# Shaping a minibinder for a bacterial CENP-V/GFA protein

The starting design was a helical minibinder of 73 residues, set with its first and third helices against a bacterial CENP-V/GFA domain-containing protein.

Target sequence: MSVTTAPFACTYDDGTTGALTEGLEGLNGKRVTQCALSRICGSCGRPLGRPIAFVGSGAEVARNAFHFPPLHLACAEQVVQQVATWQLVTTAGFEFVRPAKQDIDRRPTFEPNSLL

Starting binder sequence: NYFELEELRYLIRYFARKQEEGGISASEARNLLRVLQRKYRKLKREGELDEYDTEDVEVAVELLKRIIKIKEQ

The predicted pose of the binder on its target:
Amino acid sequence: MSVTTAPFACTYDDGTTGALTEGLEGLNGKRVTQCALSRICGSCGRPLGRPIAFVGSGAEVARNAFHFPPLHLACAEQVVQQVATWQLVTTAGFEFVRPAKQDIDRRPTFEPNSLL
Amino acid sequence: NYFELEELRYLIRYFARKQEEGGISASEARNLLRVLQRKYRKLKREGELDEYDTEDVEVAVELLKRIIKIKEQ
Repeated sequence: MSVTTAPFACTYDDGTTGALTEGLEGLNGKRVTQCALSRICGSCGRPLGRPIAFVGSGAEVARNAFHFPPLHLACAEQVVQQVATWQLVTTAGFEFVRPAKQDIDRRPTFEPNSLL
Repeated sequence: NYFELEELRYLIRYFARKQEEGGISASEARNLLRVLQRKYRKLKREGELDEYDTEDVEVAVELLKRIIKIKEQ
């Protein structure tokens, strides 16, 4: 079987999936926006509760701004192991941020805003 | 049109906040859908929407229509 487990945020309308990589090349922007607006987990696609978890590089943790959408803690624990350099943080809430017109990185971010 | 764009972006954030607070009624969803679509059409006609504003509205409209369908069935 050649099937890989793909997070909801890496699935596409045509039934294909993107690989989960540090560069996030497989991340589907529409799914990310859906996660933000519907408050669903980027891995399993089911409604979020608390705590909310984010996964990302050390740089994303340091900036407190994540490209991968929010996750259930248990889902994040599985997802974080898929990319060796990723770290996991937890939060009670977040803000969804679109880039400014001058920003070179055109991808939105999620910014945790509640104490861990 | 800058004022209208800011109102559109506010409505998107408002929708996201209502989803966090436990969702939105069918009546509220209908009202929000009507206002979002009106502002979207105006701004699109004026060429004022970027790709991300367009995506946000398209996703929000799809979600609102689904909410209305589910809650009225």

On binder helix 1, Ala16 rested against target Leu37, and Glu20 formed a salt bridge with target Arg39. On helix 3, Val59 lay across target Thr33, Gln34 and Leu37, while binder Glu55 hydrogen-bonded to that same threonine. Binder Asp56 paired with target Arg98, and binder Tyr52 leaned on target Arg98, Pro99 and Arg106, with a hydrogen bond to the Arg106 backbone.

All structures and binding effects described here were computed, and only experiments could confirm them.

## The binder's loop and helix 1

The first variant, D50Q, ranked level with the starting design and was not kept. Binder Asp50, in a loop, had only grazed target Lys101, so there may have been little to lose. The glutamine version could not be placed reliably, leaving its contacts unknown.

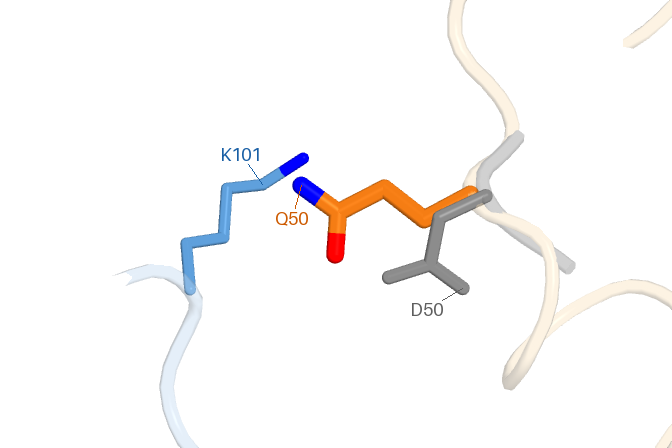
D50Q laid onto the earlier design's pose, with the old side chain in gray, the new one in orange and target Lys101 in blue. Here and below, any dashes link polar atoms that lie close in one sampled model; the discussion ignores those that don't recur across predictions.

A16R/E20I/Y52F/V59I came out behind in the prediction. Each mutation altered a contact residue: the side chains facing target Leu37 grew, the acid paired with target Arg39 disappeared, and binder position 52 lost its hydroxyl. No dependable binding arrangement emerged, and no single mutation could be blamed.

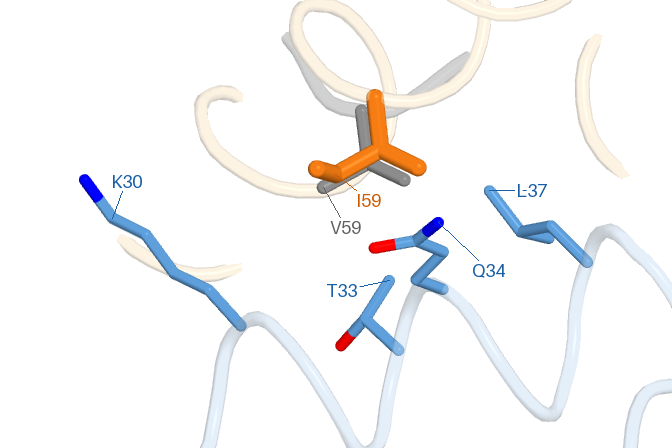
The V59I mutation, with target Lys30, Thr33, Gln34 and Leu37.

A16N/E20I also ranked worse than the start. Its position on the target was again uncertain. A polar amide may be a poor partner for target Leu37, and isoleucine cannot form a salt bridge with target Arg39, but either explanation is an inference from the old contacts.

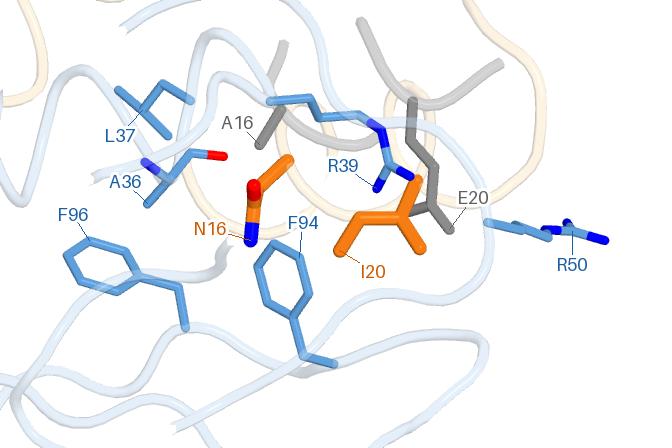
A16N/E20I, with target residues including Leu37, Arg39, Arg50 and Phe96.

With Q19M, predicted affinity rose. Gln19 on binder helix 1 had only brushed target Leu37 and Ser38, whereas methionine settled against Ser38. It has a similar reach without a polar amide to strip of water, which probably made close contact easier. This became the best design so far.

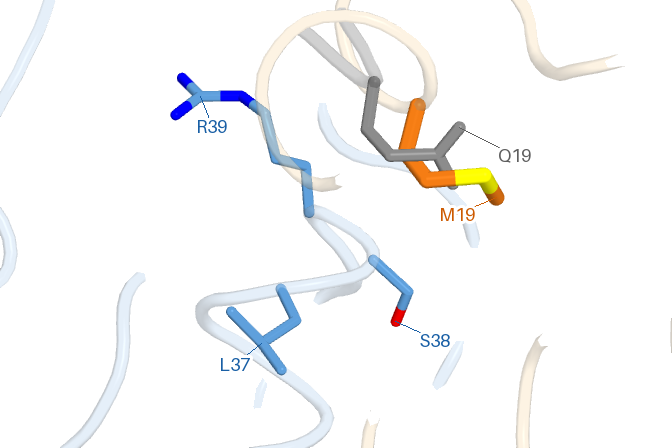
Q19M beside target Leu37, Ser38 and Arg39.

## Helix 3, from target Thr33 to Arg98

Adding E55M brought a large increase in predicted affinity. Binder Glu55 had touched target Thr33 and hydrogen-bonded to it. Methionine gave up the bond, kept the contact and also lay against target Lys30, while binder Tyr52 gained a further hydrogen bond to target Arg106. Threonine's methyl group and lysine's long carbon chain both offer nonpolar surface, which may explain why methionine suited these polar neighbors. Met55 was carried forward.

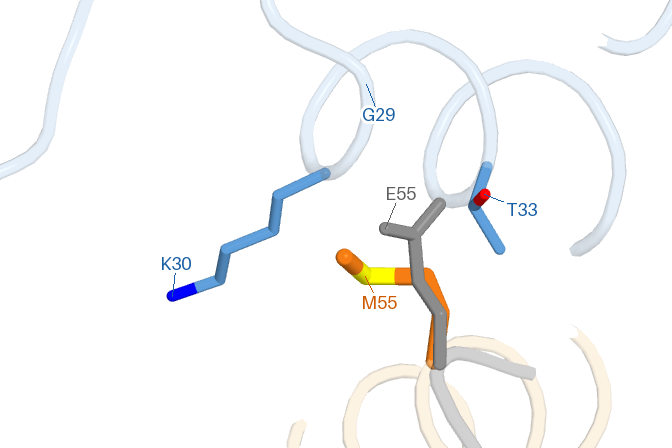
E55M beside target Gly29, Lys30 and Thr33.

Y52F/D56E came out ahead of that design, and both mutations were kept. Binder Phe52 lacked the tyrosine's hydrogen bonds to target Arg106, but added target Phe96 and Pro108 to its contacts with Arg98 and Pro99, a setting well suited to an aromatic ring. Binder position 56 lost its salt bridge to target Arg98, which now paired with binder Asp50 and Asp53 and also sat near the like charge of binder Arg9. The gain could have come from either mutation or both.

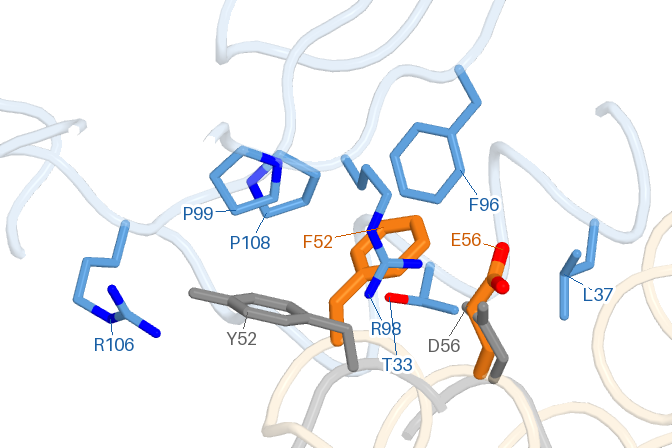
Y52F/D56E, with target residues including Phe96, Arg98, Pro99, Arg106 and Pro108.

Predicted affinity fell sharply with F52W/E56Y. Tryptophan lost the phenylalanine's contacts with target Phe96 and Arg98, lying instead against Pro99, Arg107 and Pro108 and hydrogen-bonding to the target's Arg106 backbone. Binder Tyr56 pressed on target Thr33 and Phe96, which glutamate had only skimmed. Two enlarged side chains a helical turn apart may have been too much for this patch.

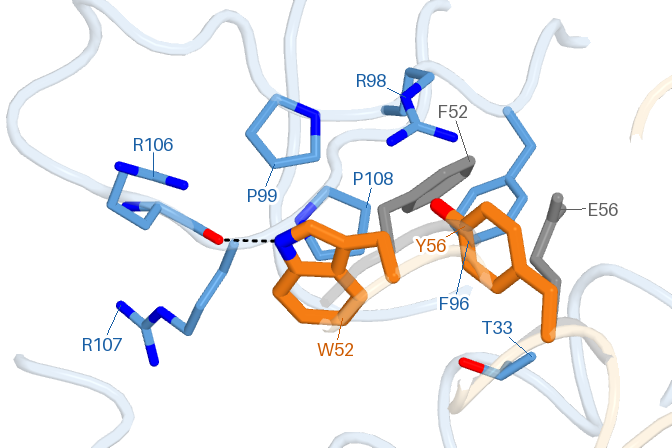
F52W/E56Y, with target residues including Thr33, Phe96, Arg98, Arg107 and Pro108.

R66E left predicted affinity essentially unchanged and was not adopted. Farther along binder helix 3, Arg66 had made only glancing contact with target Gln34, and glutamate found no lasting partner. Tolerance of a full charge reversal suggested a peripheral position.

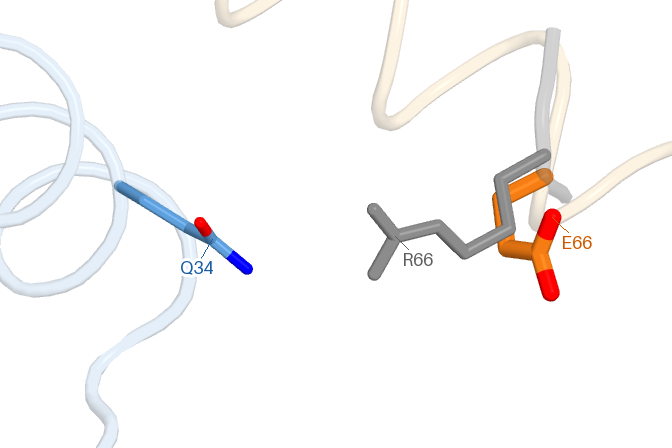
R66E near target Gln34.

## Across both contact helices

M19K/F52W ranked worse than the best design so far. Binder Lys19 only brushed target Ser38, where methionine had sat closely. Trp52 again left target Phe96 and Arg98, this time meeting Gly29, Arg107 and Pro108, and binder Met55 lost target Thr33. New contacts, including a hydrogen bond from binder Arg13 to the target's Phe96 backbone, did not compensate. The repeated shift cast suspicion on tryptophan, though it was not tested alone.

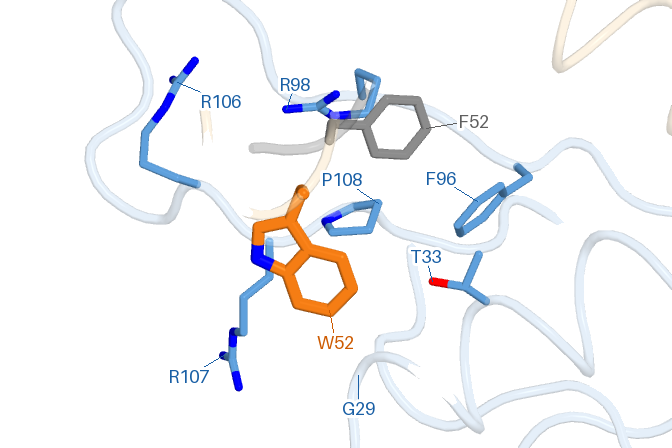
The F52W mutation, with target residues including Gly29, Phe96, Arg98, Arg107 and Pro108.

The prediction was indifferent to R13K. Neither arginine nor lysine at this helix 1 position held a consistent contact with the target, and the charge stayed the same. The binder kept Arg13.

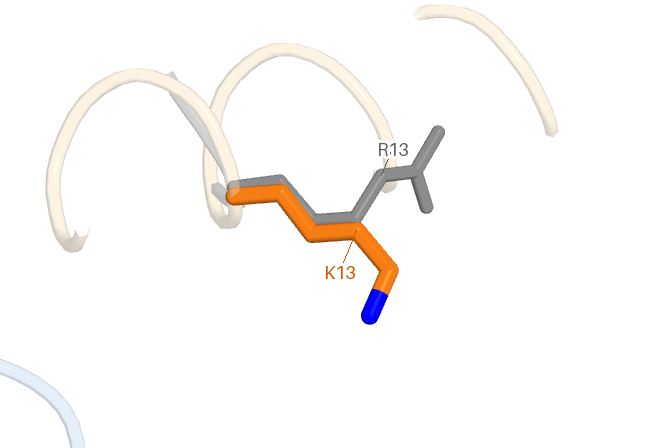
R13K, with no target residue near enough to be drawn.

R9E/E20Y/D50W/L63Y came out far behind in the prediction. Binder Glu9 turned a like-charge encounter with target Arg98 into a salt bridge, and binder Glu56 paired with that arginine too. However, binder Tyr20 touched target Arg39 without the old charge pairing, and binder Trp50 traded its Arg98 bridge for contact with target Pro99, Ala100 and Lys101. Binder Tyr63 rested on target Ser38. The lost bridges or added bulk may have been costly, but these mixed changes gave no clear explanation.

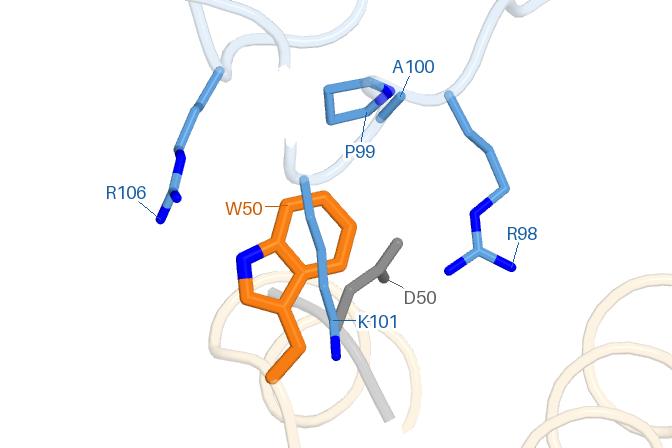
The D50W mutation, with target Arg98, Pro99, Ala100, Lys101 and Arg106.

E51W/V59E caused a large decrease in predicted affinity. Binder Trp51 made only faint contacts, from a position that had made no steady ones. Binder Glu59 kept valine's contacts with target Lys30 and Thr33 but lost Gln34 and Leu37. Although binder Leu63 gained contact with Leu37, binder Ala16 and Met19 came away from target Leu37 and Ser38, respectively. A charge in this snug spot plausibly disturbed both helices, though the tryptophan may have contributed.

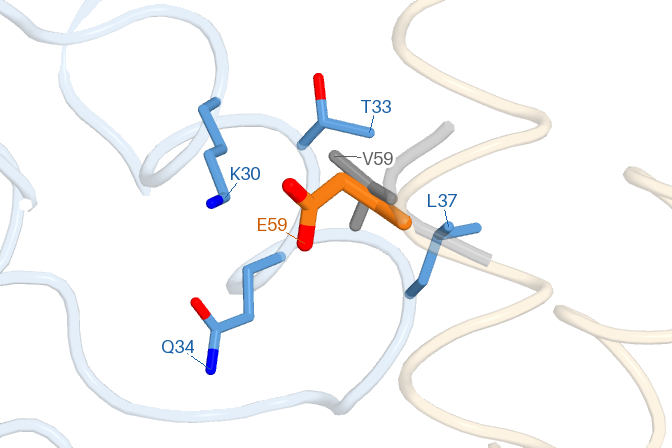
The V59E mutation, with target Lys30, Thr33, Gln34 and Leu37.

## The rim and the length of helix 3

E20R ranked about the same as the best design so far and was set aside. Binder Arg20 still lay against target Arg39, with like charges now adjacent where a salt bridge had been. That bridge apparently contributed little, as is common for charge pairs exposed to water.

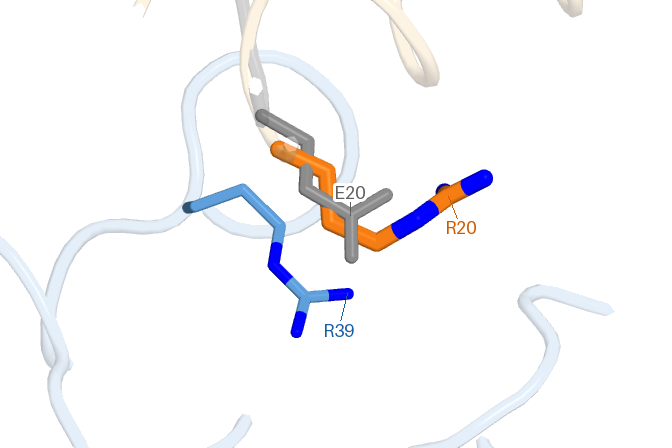
E20R beside target Arg39.

For D50E/E51L/V59A/E62L, predicted affinity dropped steeply, and the model gave no trustworthy placement. Alanine shortened the binder side chain that had spanned target Lys30, Thr33, Gln34 and Leu37, and Leu62 could not preserve binder Glu62's salt bridge to Lys30. D50E lengthened a partner of target Arg98, while binder Glu51 had no steady contact to lose. The changes at 59 and 62 were reasonable suspects, but neither was isolated.

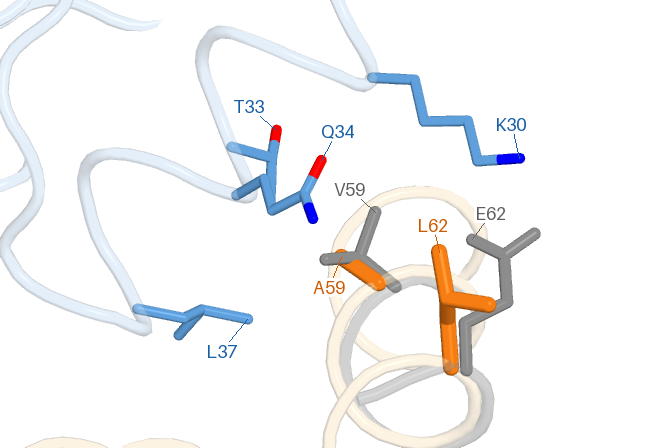
The V59A and E62L mutations, with target Lys30, Thr33, Gln34 and Leu37.

T54I made no appreciable difference to the ranking and was not retained. Neither side chain at this helix 3 position engaged the target. Elsewhere, binder Phe15 and Met19 reached target Leu37 and binder Glu51 paired with target Arg106, a reminder that extra modelled contacts need not raise predicted affinity.

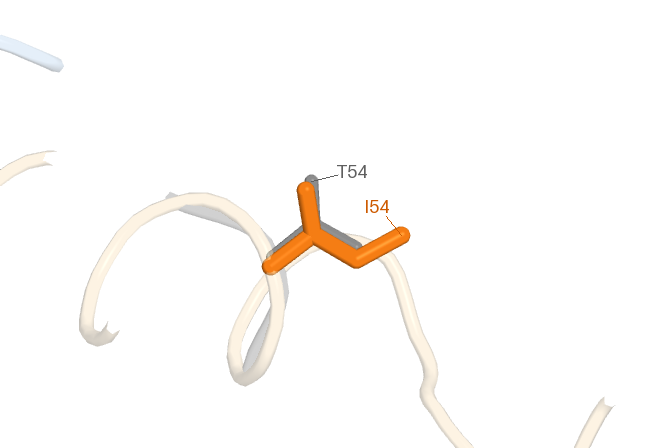
T54I, with no target residue within drawing range.

## Around target Leu37 and the neighboring loops

I24P/E56N/V57S/L63A ranked better and became the best design so far. Binder Asn56 sat against target Leu37, which the longer, charged glutamate had only grazed. Binder Ala63 kept just a light touch on target Ser38, and binder positions 24 and 57 stayed off the target. Meanwhile, binder Phe15 gained contact with Leu37 and binder Phe52 with target Val97, while binder Met55 lost target Gly29. The four mutations may have let the helices settle differently, and none could be credited alone.

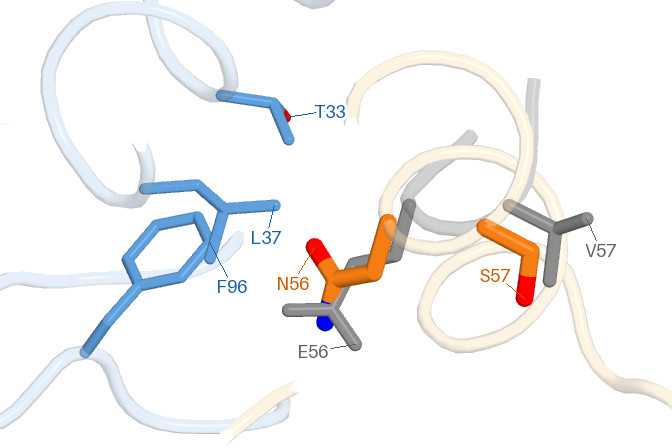
The E56N and V57S mutations, with target Thr33, Leu37 and Phe96.

Against that design, R9F/I12T/A16V/M55I lowered predicted affinity. Binder positions 12, 15 and 16 all lost their close contact with target Leu37, with Val16 meeting target Ser38 instead. Binder Phe9 only skimmed the leucine, and binder Ile55 kept target Thr33 but not Lys30. Binder Met19 and Glu20 also lost contacts, while Glu6 and Arg13 gained some. Helix 1 seemed to have shifted, perhaps because the new side chains fitted less well around Leu37.

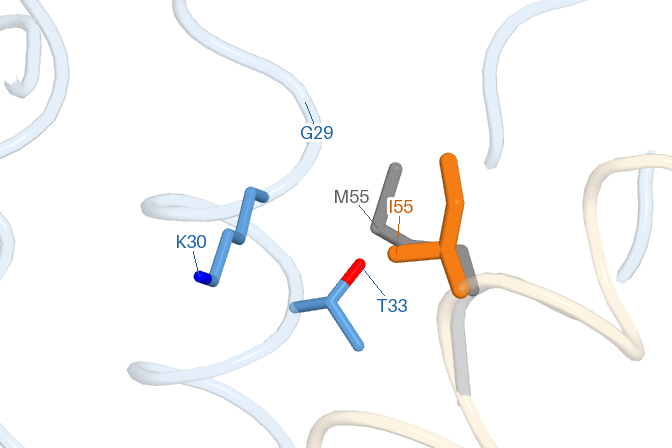
The M55I mutation, with target Gly29, Lys30 and Thr33.

Predicted affinity held steady with E20D. Binder Glu20 by now touched target Arg39 without a salt bridge. Aspartate kept that contact and paired with target Arg50, yet a charge pair here again seemed to matter little. Glutamate stayed.

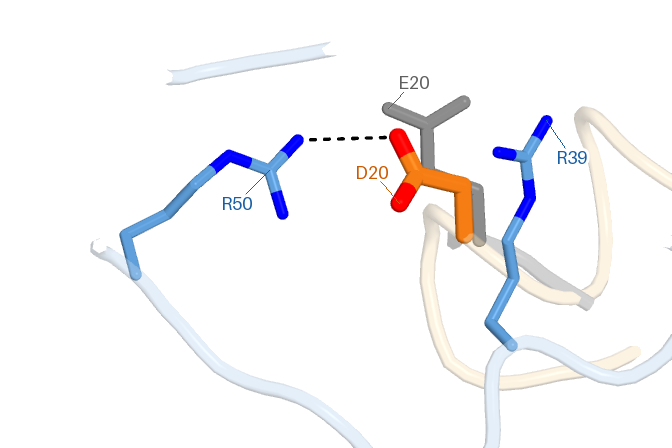
E20D, with target Arg39 and Arg50.

F52Y came out even with the best design so far, so the binder kept Phe52. Tyrosine met the same target residues, Phe96 through Pro99 and Pro108, and added a hydrogen bond to the Phe96 backbone. In this setting, the ring's placement appeared to matter more than its hydroxyl.

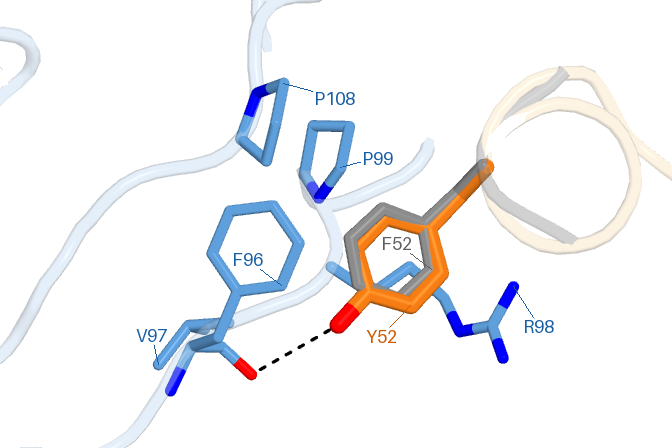
F52Y, with target Phe96, Val97, Arg98, Pro99 and Pro108.

## The whole interface

The best design overall carried Q19M/I24P/Y52F/E55M/D56N/V57S/L63A. It ranked far better than the start, and its interface was predicted with confidence.

Final binder sequence: NYFELEELRYLIRYFARKMEEGGPSASEARNLLRVLQRKYRKLKREGELDEFDTMNSEVAVEALKRIIKIKEQ

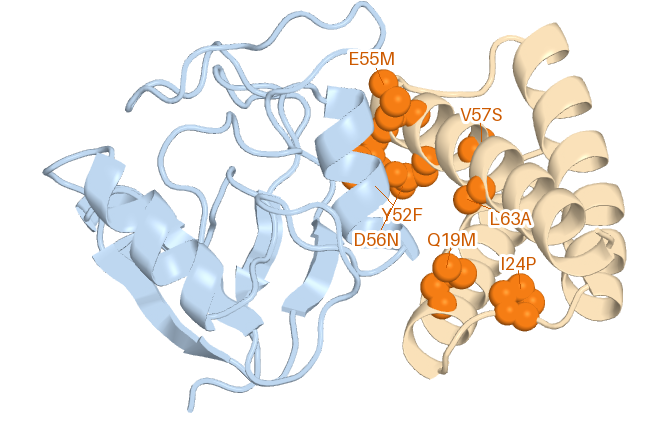
The final complex, with the target in pale blue, the binder in pale orange and side chains that differ from the start as orange spheres.

The predictions favor a binder that closely surrounds target Leu37. Here that job fell to binder Ile12, Phe15, Ala16 and Met19 on helix 1, and Asn56 and Val59 on helix 3, all uncharged and mostly nonpolar. The clearest evidence from single mutations supports flexible, nonpolar methionine at binder position 19, beside target Ser38, and especially at 55, against target Lys30 and Thr33.

They also favor phenylalanine or tyrosine at binder position 52, lying across target Phe96 to Pro99 and Pro108. Binder Asp50 and Asp53 supplied acidic partners for target Arg98, as did binder Glu62 for target Lys30, although the value of each pair was not established. Binder positions 13, 20, 54 and 66 tolerated the single mutations tried.

The warnings are less certain, because they all come from combined mutations. On that evidence, the predictions favor avoiding tryptophan at binder position 52, anything larger than alanine at 16, and a larger, smaller or charged replacement for Val59.